The binder covers a largely nonpolar surface on a chemotaxis protein from an unclassified Mariprofundus, formed by several strands and the loops beside them.

Target sequence: MLQVVIAGSEVLIRSSEIREVVRPLPLTKVPMGPDHILGLANIHGQIVSVIDAGKVSSLPSINSSDNNSSRARFLVLRHPVMHVGLRVDEVKRLRKVDNQMLNRKKNGDDAVYVVEIDGFTFDVLDTSKLFH

Starting binder, a 67-residue minibinder: PSPPFVPAAFEDLVDHLRPVLAALFPPWPIEEIRREVATTPALMRFVREVAATRQRQRDRARRRRGQ

The predicted pose of the binder on its target:
Amino acid sequence: MLQVVIAGSEVLIRSSEIREVVRPLPLTKVPMGPDHILGLANIHGQIVSVIDAGKVSSLPSINSSDNNSSRARFLVLRHPVMHVGLRVDEVKRLRKVDNQMLNRKKNGDDAVYVVEIDGFTFDVLDTSKLFH
Amino acid sequence: PSPPFVPAAFEDLVDHLRPVLAALFPPWPIEEIRREVATTPALMRFVREVAATRQRQRDRARRRRGQ
């Protein structure tokens, strides 16, 4: 799993959900688009909508991700229909996660997972649940 | 109807935006998305940049095949 920083929180994203990680590119604003769409990127001739991960996640938000852009990355997602990228505040590292480390936190309709590593707990962000 | 000289990337952008904006209620009709793209200079510039990138990729692929 990939460990990333979103809105001051460290979370894990399954590597299988990520096509590639790129440095921020110039974005073209979408007029009348909602706040969480930061803009459009041209990634090797592919049109990608870049979305603020902090504004679409269900994570507790401490502050917006507006301060330090030098560590920011775009995570281009694997999606069969929508070509979207997530802006995250930082990409830390890959983590090996076994099923024993994975704990289920039930929230009504949706399964929510957490991972415990060395006494630290990380939420697992499921990118498929961000765009219904 | 679309203008007669738009690149294929124009319709690709319109088709791309439809599901992205629909995830954020209320959904936009596709004709309103098409109009917004066609009348927004920054979006048409983006369309042309995508078209140019794709043309360079086609030219590069042709050179690999000995063209």
């Amino acid at each position: 799993m990939l460990q990333v920083v979103i809105a001051g929180s460290e979370v894990l994203i399954r590597s299988s959900e990520i096509r590639e990680v790129v440095r921020p590119l110039p974005l073209t604003k979408v007029p009348m688009g909602p706040d969480h769409i930061l803009g459009l990127a041209n990634i090797h001739g592919q049109i990608v909508s870049v979305i603020d991960a902090g504004k679409v996640s269900s994570l507790p938000s401490i502050n917006s991700s507006d301060n330090n852009s030098s560590r920011a990355r775009f995570l281009v997602l694997r999606h069969p229909v929508m070509h979207v990228g997530l802006r995250v505040d930082e990409v830390k590292r890959l983590r090996k996660v076994d099923n024993q480390m994975l704990n289920r936190k039930k929230n009504g309709d949706d399964a929510v997972y957490v991972v415990e590593i060395d006494g630290f707990t990380f939420d697992v962000l499921d990118t498929s649940k961000l765009f219904h | 109807p679309s203008p007669p000289f738009v690149p294929a990337a124009f319709e690709d952008l319109v088709d791309h935006l439809r599901p992205v904006l629909a995830a954020l209620f209320p959904p936009w009709p596709i004709e309103e998305i098409r109009r917004e793209v066609a009348t927004t200079p920054a979006l048409m510039r983006f369309v042309r940049e995508v078209a140019a990138t794709r043309q360079r990729q086609r030219d590069r692929a042709r050179r690999r095949r000995g063209q």

In the starting design, the binder's first helix lies across target Leu40 and the strand running from Ile47 to Ser49, while its third helix covers the turn between target Asn42 and Gly45. All structures and binding outcomes here are computed by a model, and none is measured. Each candidate is built from and compared with the template, the best design up to that point.

## Candidate 1: positions 50 and 53

Replacing valine 50 with alanine and threonine 53 with asparagine, both in the binder's third helix, is predicted to weaken binding. Val50 rests against target Asn42 and Ile47, whereas the shorter alanine makes no lasting contact. Thr53 hydrogen bonds to target Asn42 and lies against His44 and Gly45, but asparagine only grazes Asn42. Nearby, the hydrogen bonds from binder Glu49 and Arg54 also disappear. The helix seems to lose its close fit over the turn, though either replacement could be responsible. The template is unchanged.

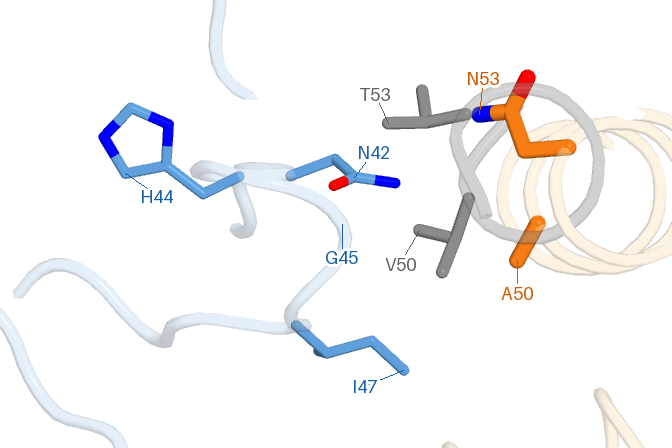
Valine 50 to alanine and threonine 53 to asparagine beside target Asn42, His44, Gly45 and Ile47, with old side chains gray, new ones orange and target residues blue. In every panel, a dashed line is a polar contact in that particular model; the discussion ignores those that don't recur across predictions.

## Candidate 2: position 22

The modelled interaction gets stronger when alanine 22, in the binder's first helix, becomes glycine. Neither residue has a consistent contact with the target, so the contacts do not explain the gain. Glycine allows more backbone freedom and might let the end of the helix settle differently, but this is conjecture. Gly22 is carried forward in the new template.

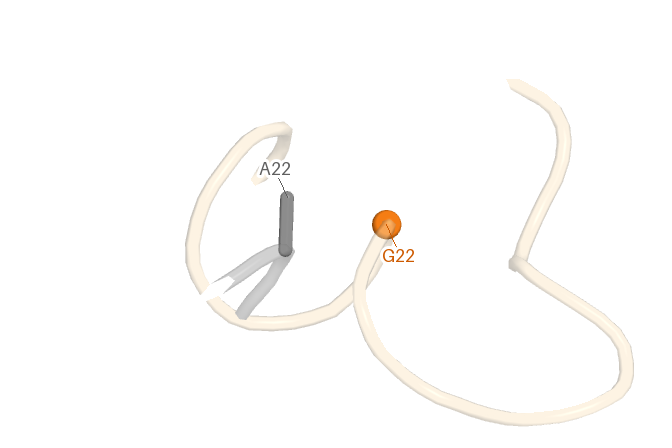
Alanine 22 to glycine, with no target residue near enough to be drawn.

## Candidate 3: positions 9 and 43

Changing alanine 9 to lysine and leucine 43 to histidine is predicted to be severely damaging. In the template, Ala9 of the first helix brushes target Ile47, and Leu43 of the third lightly meets Leu40 and the target loop around Pro31 and Met32. The candidate has no reliable pose from which to read new contacts. Both replacements put polar groups next to nonpolar surface, a plausible cost that cannot be divided between them. Neither is kept.

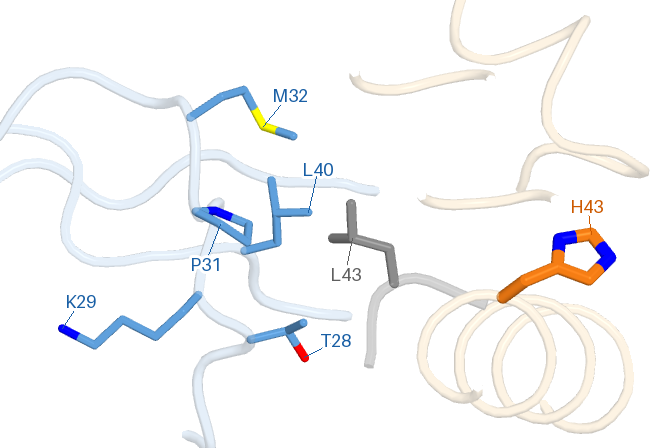
Leucine 43 to histidine, laid onto the template's pose, with target Thr28, Lys29, Pro31, Met32 and Leu40.

## Candidate 4: positions 46 and 54

Phenylalanine 46 to serine, together with arginine 54 to leucine, is predicted to weaken binding greatly. The ring of binder Phe46 spreads over target Thr28, Leu40, Ala41, Asn42 and Ile47, and Arg54, two helical turns on, hydrogen bonds to the backbone of target Gly45. The model cannot place this candidate with confidence. Serine is too small to cover the same patch and leucine has no side-chain donor, so both losses may contribute. The template stands.

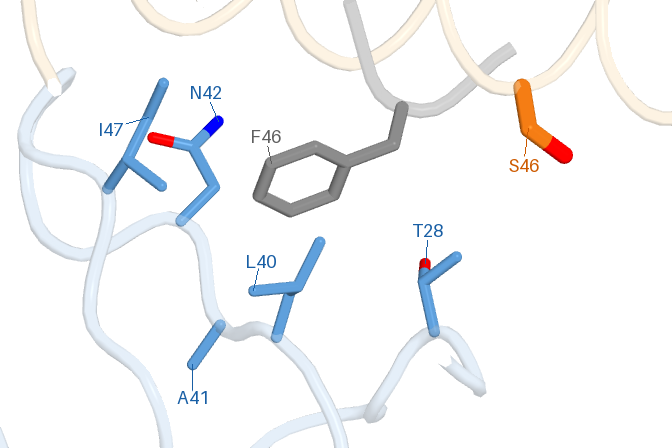
Phenylalanine 46 to serine, laid onto the template's pose, with target Thr28, Leu40, Ala41, Asn42 and Ile47.

## Candidate 5: positions 50 and 54

With valine 50 changed to leucine and arginine 54 to tyrosine, the modelled interaction gets much weaker. In the template, Val50 sits against target Asn42, Gly45 and Ile47, and Arg54 both lies on Gly45 and bonds to its backbone. No dependable pose emerges for the candidate. Leucine keeps the nonpolar character but reaches farther than valine, and a rigid tyrosine ring may be unable to follow arginine's path to the backbone. Both replacements are dropped.

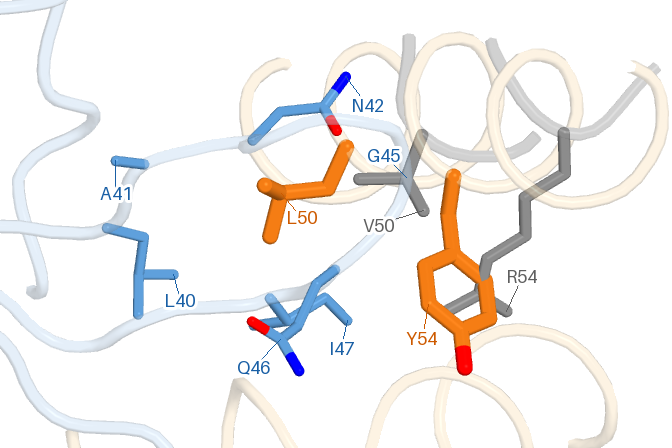
Valine 50 to leucine and arginine 54 to tyrosine, laid onto the template's pose, with target residues including Asn42, Gly45 and Ile47.

## Candidate 6: positions 16 and 36

Histidine 16 to tryptophan and glutamate 36 to methionine are together predicted to be highly damaging. His16, in the first helix, contacts target Ile47, Val48, Ser49 and His83 and hydrogen bonds to Ser49, including its backbone. Tryptophan retains only Ile47. In the second helix, Glu36 touches target Met32, while the new methionine meets Val30 and Pro31.

The binder also shifts. Its Val20, Ala23 and Leu24 gain contacts, but Leu13 leaves target Leu40 and Ile47, and Leu17 leaves Val30. A bulky ring that cannot reproduce histidine's polar fit is a likely cause, although the methionine's share is unknown. The template is retained.

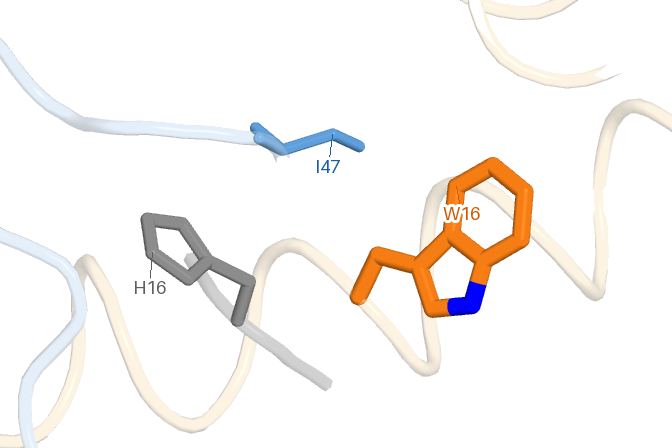
Histidine 16 to tryptophan beside target Ile47, with the old binder laid onto the new pose.

## Candidate 7: position 54

On its own, arginine 54 to glutamate is predicted to weaken binding. The arginine's packing and hydrogen bond at target Gly45 give way to a glancing contact. A backbone carbonyl needs a hydrogen bond donor, which arginine supplies and a carboxylate does not, so the lost bond is a reasonable explanation. Arg54 stays in the template.

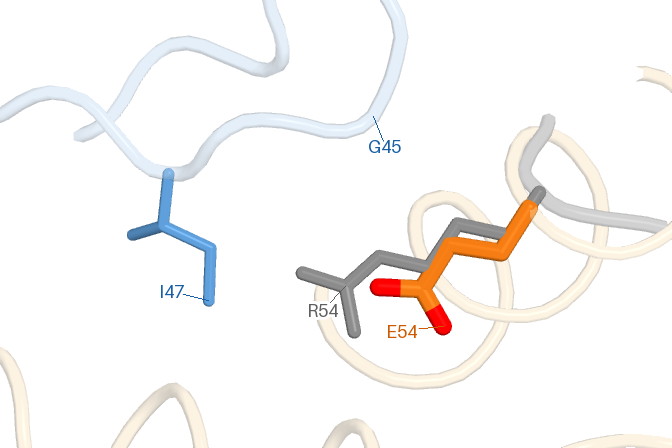
Arginine 54 to glutamate near target Gly45 and Ile47.

## Candidate 8: positions 46 and 54

The modelled interaction gets far weaker when phenylalanine 46 and arginine 54 both become glutamine. At position 54, glutamine preserves the packing and backbone hydrogen bond at target Gly45. At position 46, it still touches target Thr28 and adds a bond to the Leu40 backbone, but gives up the ring's packing against Leu40, Ala41, Asn42 and Ile47.

Elsewhere, binder His16 gains a bond to the target Ile47 backbone, while binder Leu13 loses Leu40, and binder Leu21 and Glu36 lose Met32. The pattern suggests that added hydrogen bonds cannot make up for lost nonpolar cover, although arginine's missing charge may also matter. The pair is not adopted.

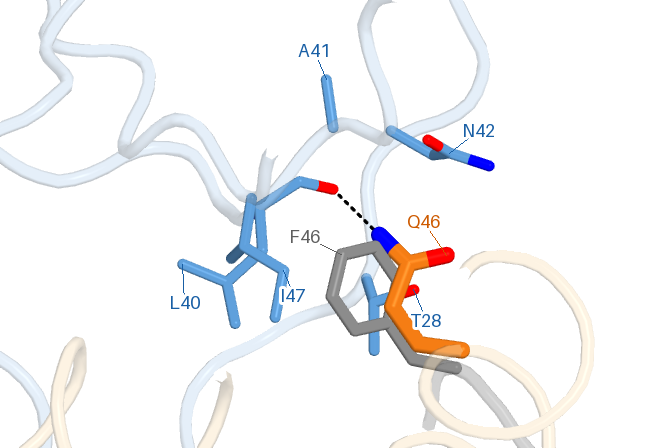
Phenylalanine 46 to glutamine, with target Thr28, Leu40, Ala41, Asn42 and Ile47.

## Candidate 9: positions 21 and 50

Leucine 21 to glycine, combined with valine 50 to tryptophan, is predicted to be damaging. Leu21, in the first helix, lies against target Met32, whereas glycine merely skims Phe131. Tryptophan keeps valine's partners and adds target Gln46, but the pose moves. Binder Leu24 now reaches target His36, Leu130 and Phe131, while binder Glu49 loses its bond to Asn42 and Thr53 comes away from His44 and Gly45. The large ring may prop the third helix off the turn, and removing the leucine may add to the cost. The template remains as it was.

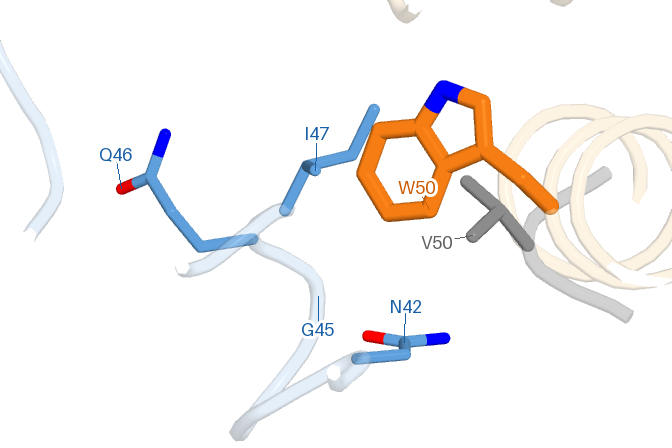
Valine 50 to tryptophan, with target Asn42, Gly45, Gln46 and Ile47.

## Candidate 10: positions 13 and 20

Two replacements in the first helix, leucine 13 to aspartate and valine 20 to serine, are predicted to weaken binding sharply. Leu13 covers target Leu40 and Ile47, but aspartate hardly reaches Ile47. Val20 has light contact with target Pro34, Ile37 and Ser49; in a shifted pose, serine lies against Ser49 and bonds to the backbones of Ile47 and His83.

Binder Leu17, Leu21 and Ala23 find new partners, yet His16 loses its packing on target Ile47 and Val48 and its bond to the Ser49 backbone. The helix appears to slide out of position, perhaps because a charge is poorly suited to the patch that leucine occupied. Neither replacement is carried forward.

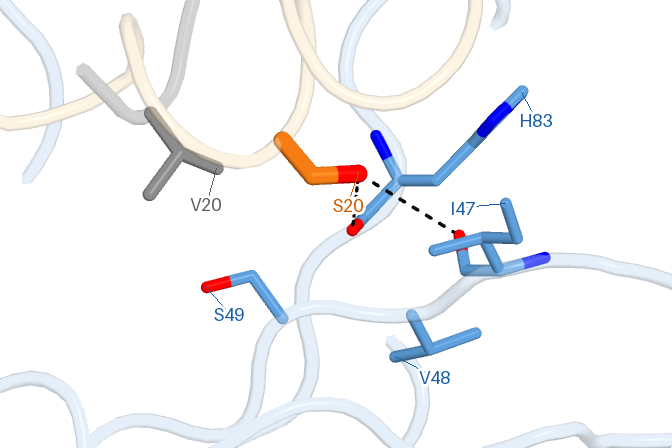
Valine 20 to serine, with target Ile47, Val48, Ser49 and His83 and the old binder laid onto the new pose.

## Candidate 11: positions 7 and 25

Changing proline 7 to glutamate and phenylalanine 25 to tyrosine is predicted to be advantageous. Position 7 is early in the first helix and position 25 is in the following loop, and neither holds a steady contact before or after. The contact gained is between binder Asp12 and target Ile47. Any benefit is probably indirect, perhaps through the helix's conformation, and cannot be assigned to one replacement. Both enter the template.

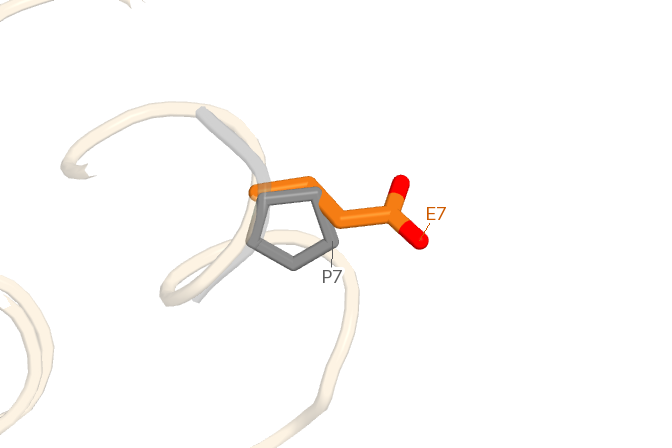
Proline 7 to glutamate, with no target residue close enough to be shown.

## Candidate 12: position 59

Aspartate 59 to glutamate leaves predicted binding essentially unchanged. The position lies far along the third helix, where neither side chain engages the target. A slightly longer residue of the same charge would be expected to matter little here. The template keeps Asp59.

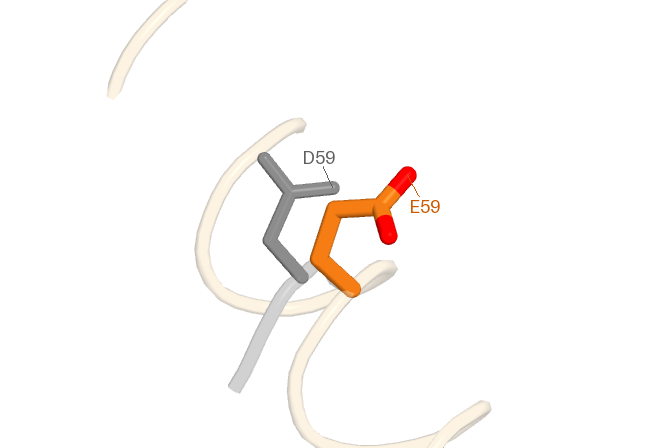
Aspartate 59 to glutamate, with no target residue within drawing range.

## Candidate 13: positions 28 and 59

Tryptophan 28 to lysine, paired with aspartate 59 to glutamate, is predicted to be tolerated, with no clear gain. Binder Trp28, in the loop after the first helix, rests on target Met32, which lysine only brushes; position 59 stays out of contact. Binder Val20 gains target Met82 and Leu24 gains His36 and Ile37, while Leu17 loses Val30. Since Glu59 alone is neutral, the tryptophan appears dispensable, or its loss is offset by these adjustments. The template does not change.

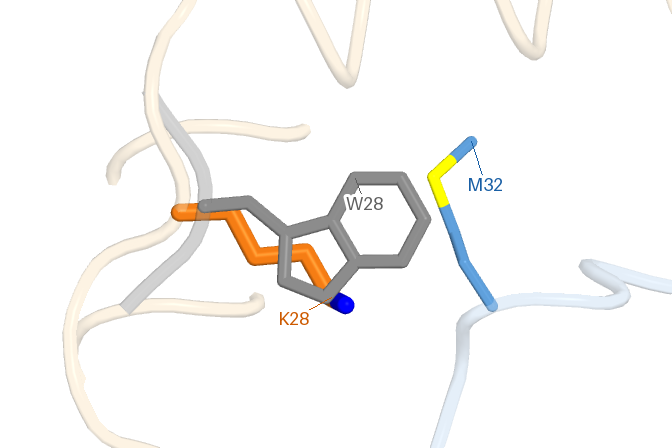
Tryptophan 28 to lysine beside target Met32.

## Candidate 14: positions 23 and 50

The modelled interaction gets weaker with alanine 23 changed to threonine and valine 50 to tyrosine. Ala23, late in the first helix, has no regular partner, and threonine just reaches target Pro34. Tyrosine keeps valine's contact with target Ile47 but trades Asn42 for Gly45 and Gln46. Binder Glu49 loses its bond to Asn42, Thr53 loses His44, and Asp12 loses Ile47. The resemblance to the tryptophan candidate suggests that a large ring at position 50 disturbs its neighbours, though neither ring is tested alone. Both replacements are set aside.

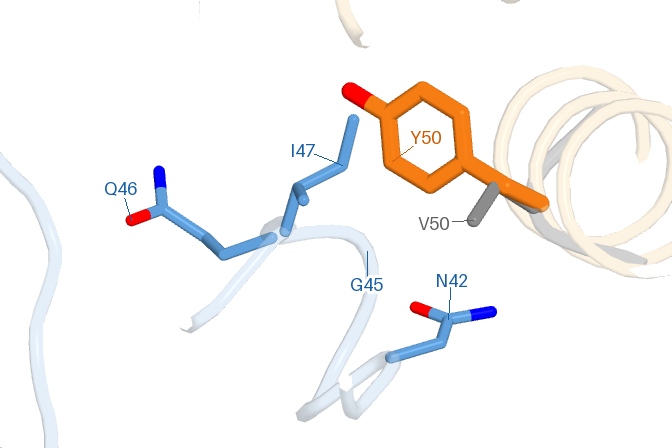
Valine 50 to tyrosine, with target Asn42, Gly45, Gln46 and Ile47.

## Candidate 15: positions 26 and 28

Replacing both proline 26 and tryptophan 28 with arginine is predicted to strengthen binding. Of these binder loop positions, 26 remains out of contact, and 28 exchanges packing on target Met32 for a faint touch. The gains lie in the first helix, where Val20 meets target Met82 and Ala23 meets Met82 and Phe131. Binder His16 loses its bond to the Ser49 backbone, and binder Glu49 its bond to Asn42.

The altered loop may let the helix end sit closer to the target. Lysine at 28 also brings Val20 to Met82 without a predicted gain, however, so that contact is not a sufficient explanation. Both arginines join the template.

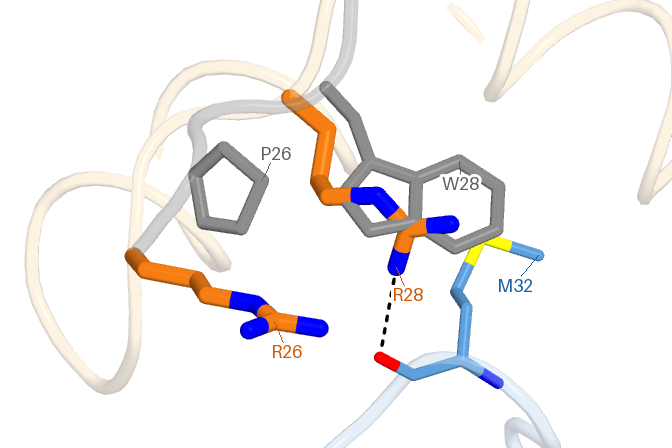
Proline 26 and tryptophan 28 to arginine, with target Met32.

## Candidate 16: position 43

Leucine 43 to methionine is predicted to be tolerated, leaving binding about the same. Methionine preserves leucine's contact with target Pro31 and extends to Leu40. This third-helix site seems to accept either flexible or branched nonpolar chains of this size, with no evident reward for the extra reach. The template keeps leucine.

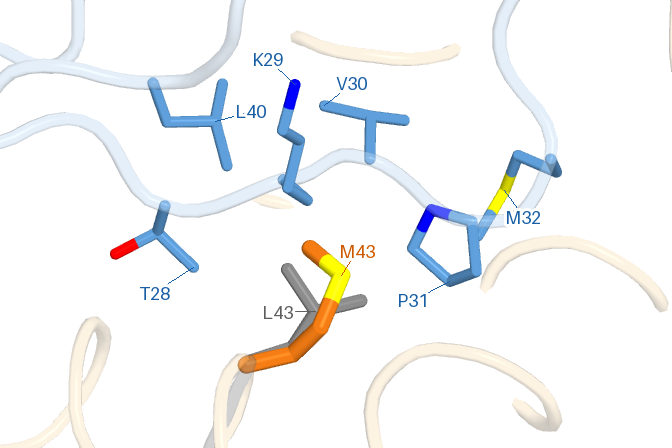
Leucine 43 to methionine, with target residues including Pro31, Met32 and Leu40.

## The resulting design

The best design overall is candidate 15, which carries Glu7, Gly22, Tyr25, Arg26 and Arg28. Its interface is modelled with confidence, and it is predicted to bind much more strongly than the starting design.

Final sequence: PSPPFVEAAFEDLVDHLRPVLGALYRPRPIEEIRREVATTPALMRFVREVAATRQRQRDRARRRRGQ

In this model, binder Ala23 forms a backbone-to-backbone hydrogen bond with target His132. Binder Leu24 bonds through its backbone to His36 and lies against Ile37, Ile51 and Phe131, while Tyr25 now rests on target Gly33 and Pro34.

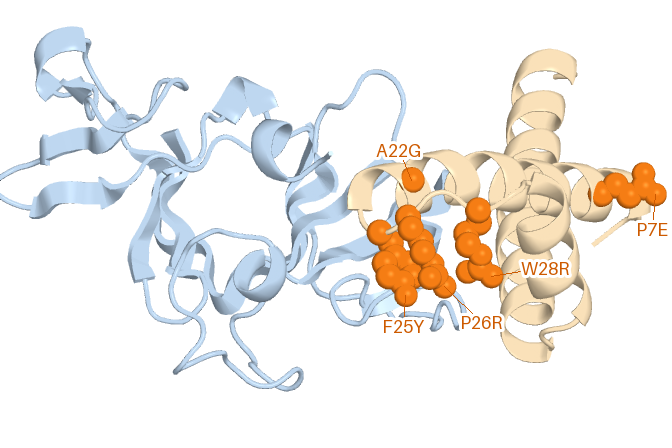
The whole final complex, with the target pale blue, the binder pale orange and the side chains that differ from the start as orange spheres.

## What the predictions favor

The predictions favor nonpolar cover over target Leu40 and Ile47, supplied by leucine at binder position 13 and phenylalanine at 46. Beside them, the target turn from Asn42 to Gly45 suits a compact valine at 50, threonine at 53 and a long hydrogen bond donor such as arginine at 54. Histidine at 16 provides the polar fit to target Ser49, and leucine or methionine at 43 suits Pro31. Most of these preferences are inferred from paired replacements, with positions 43 and 54 also tested singly.

The modelled results argue against polar or charged groups on the nonpolar patch, large rings at 16 or 50, shrinking residue 50 to alanine, and glutamate at 54. Every predicted gain comes from positions with little or no contact when changed, or from giving up the apparently dispensable Trp28. The favored approach is therefore to preserve the central contacts and vary the ends of the first helix and the loop that follows it.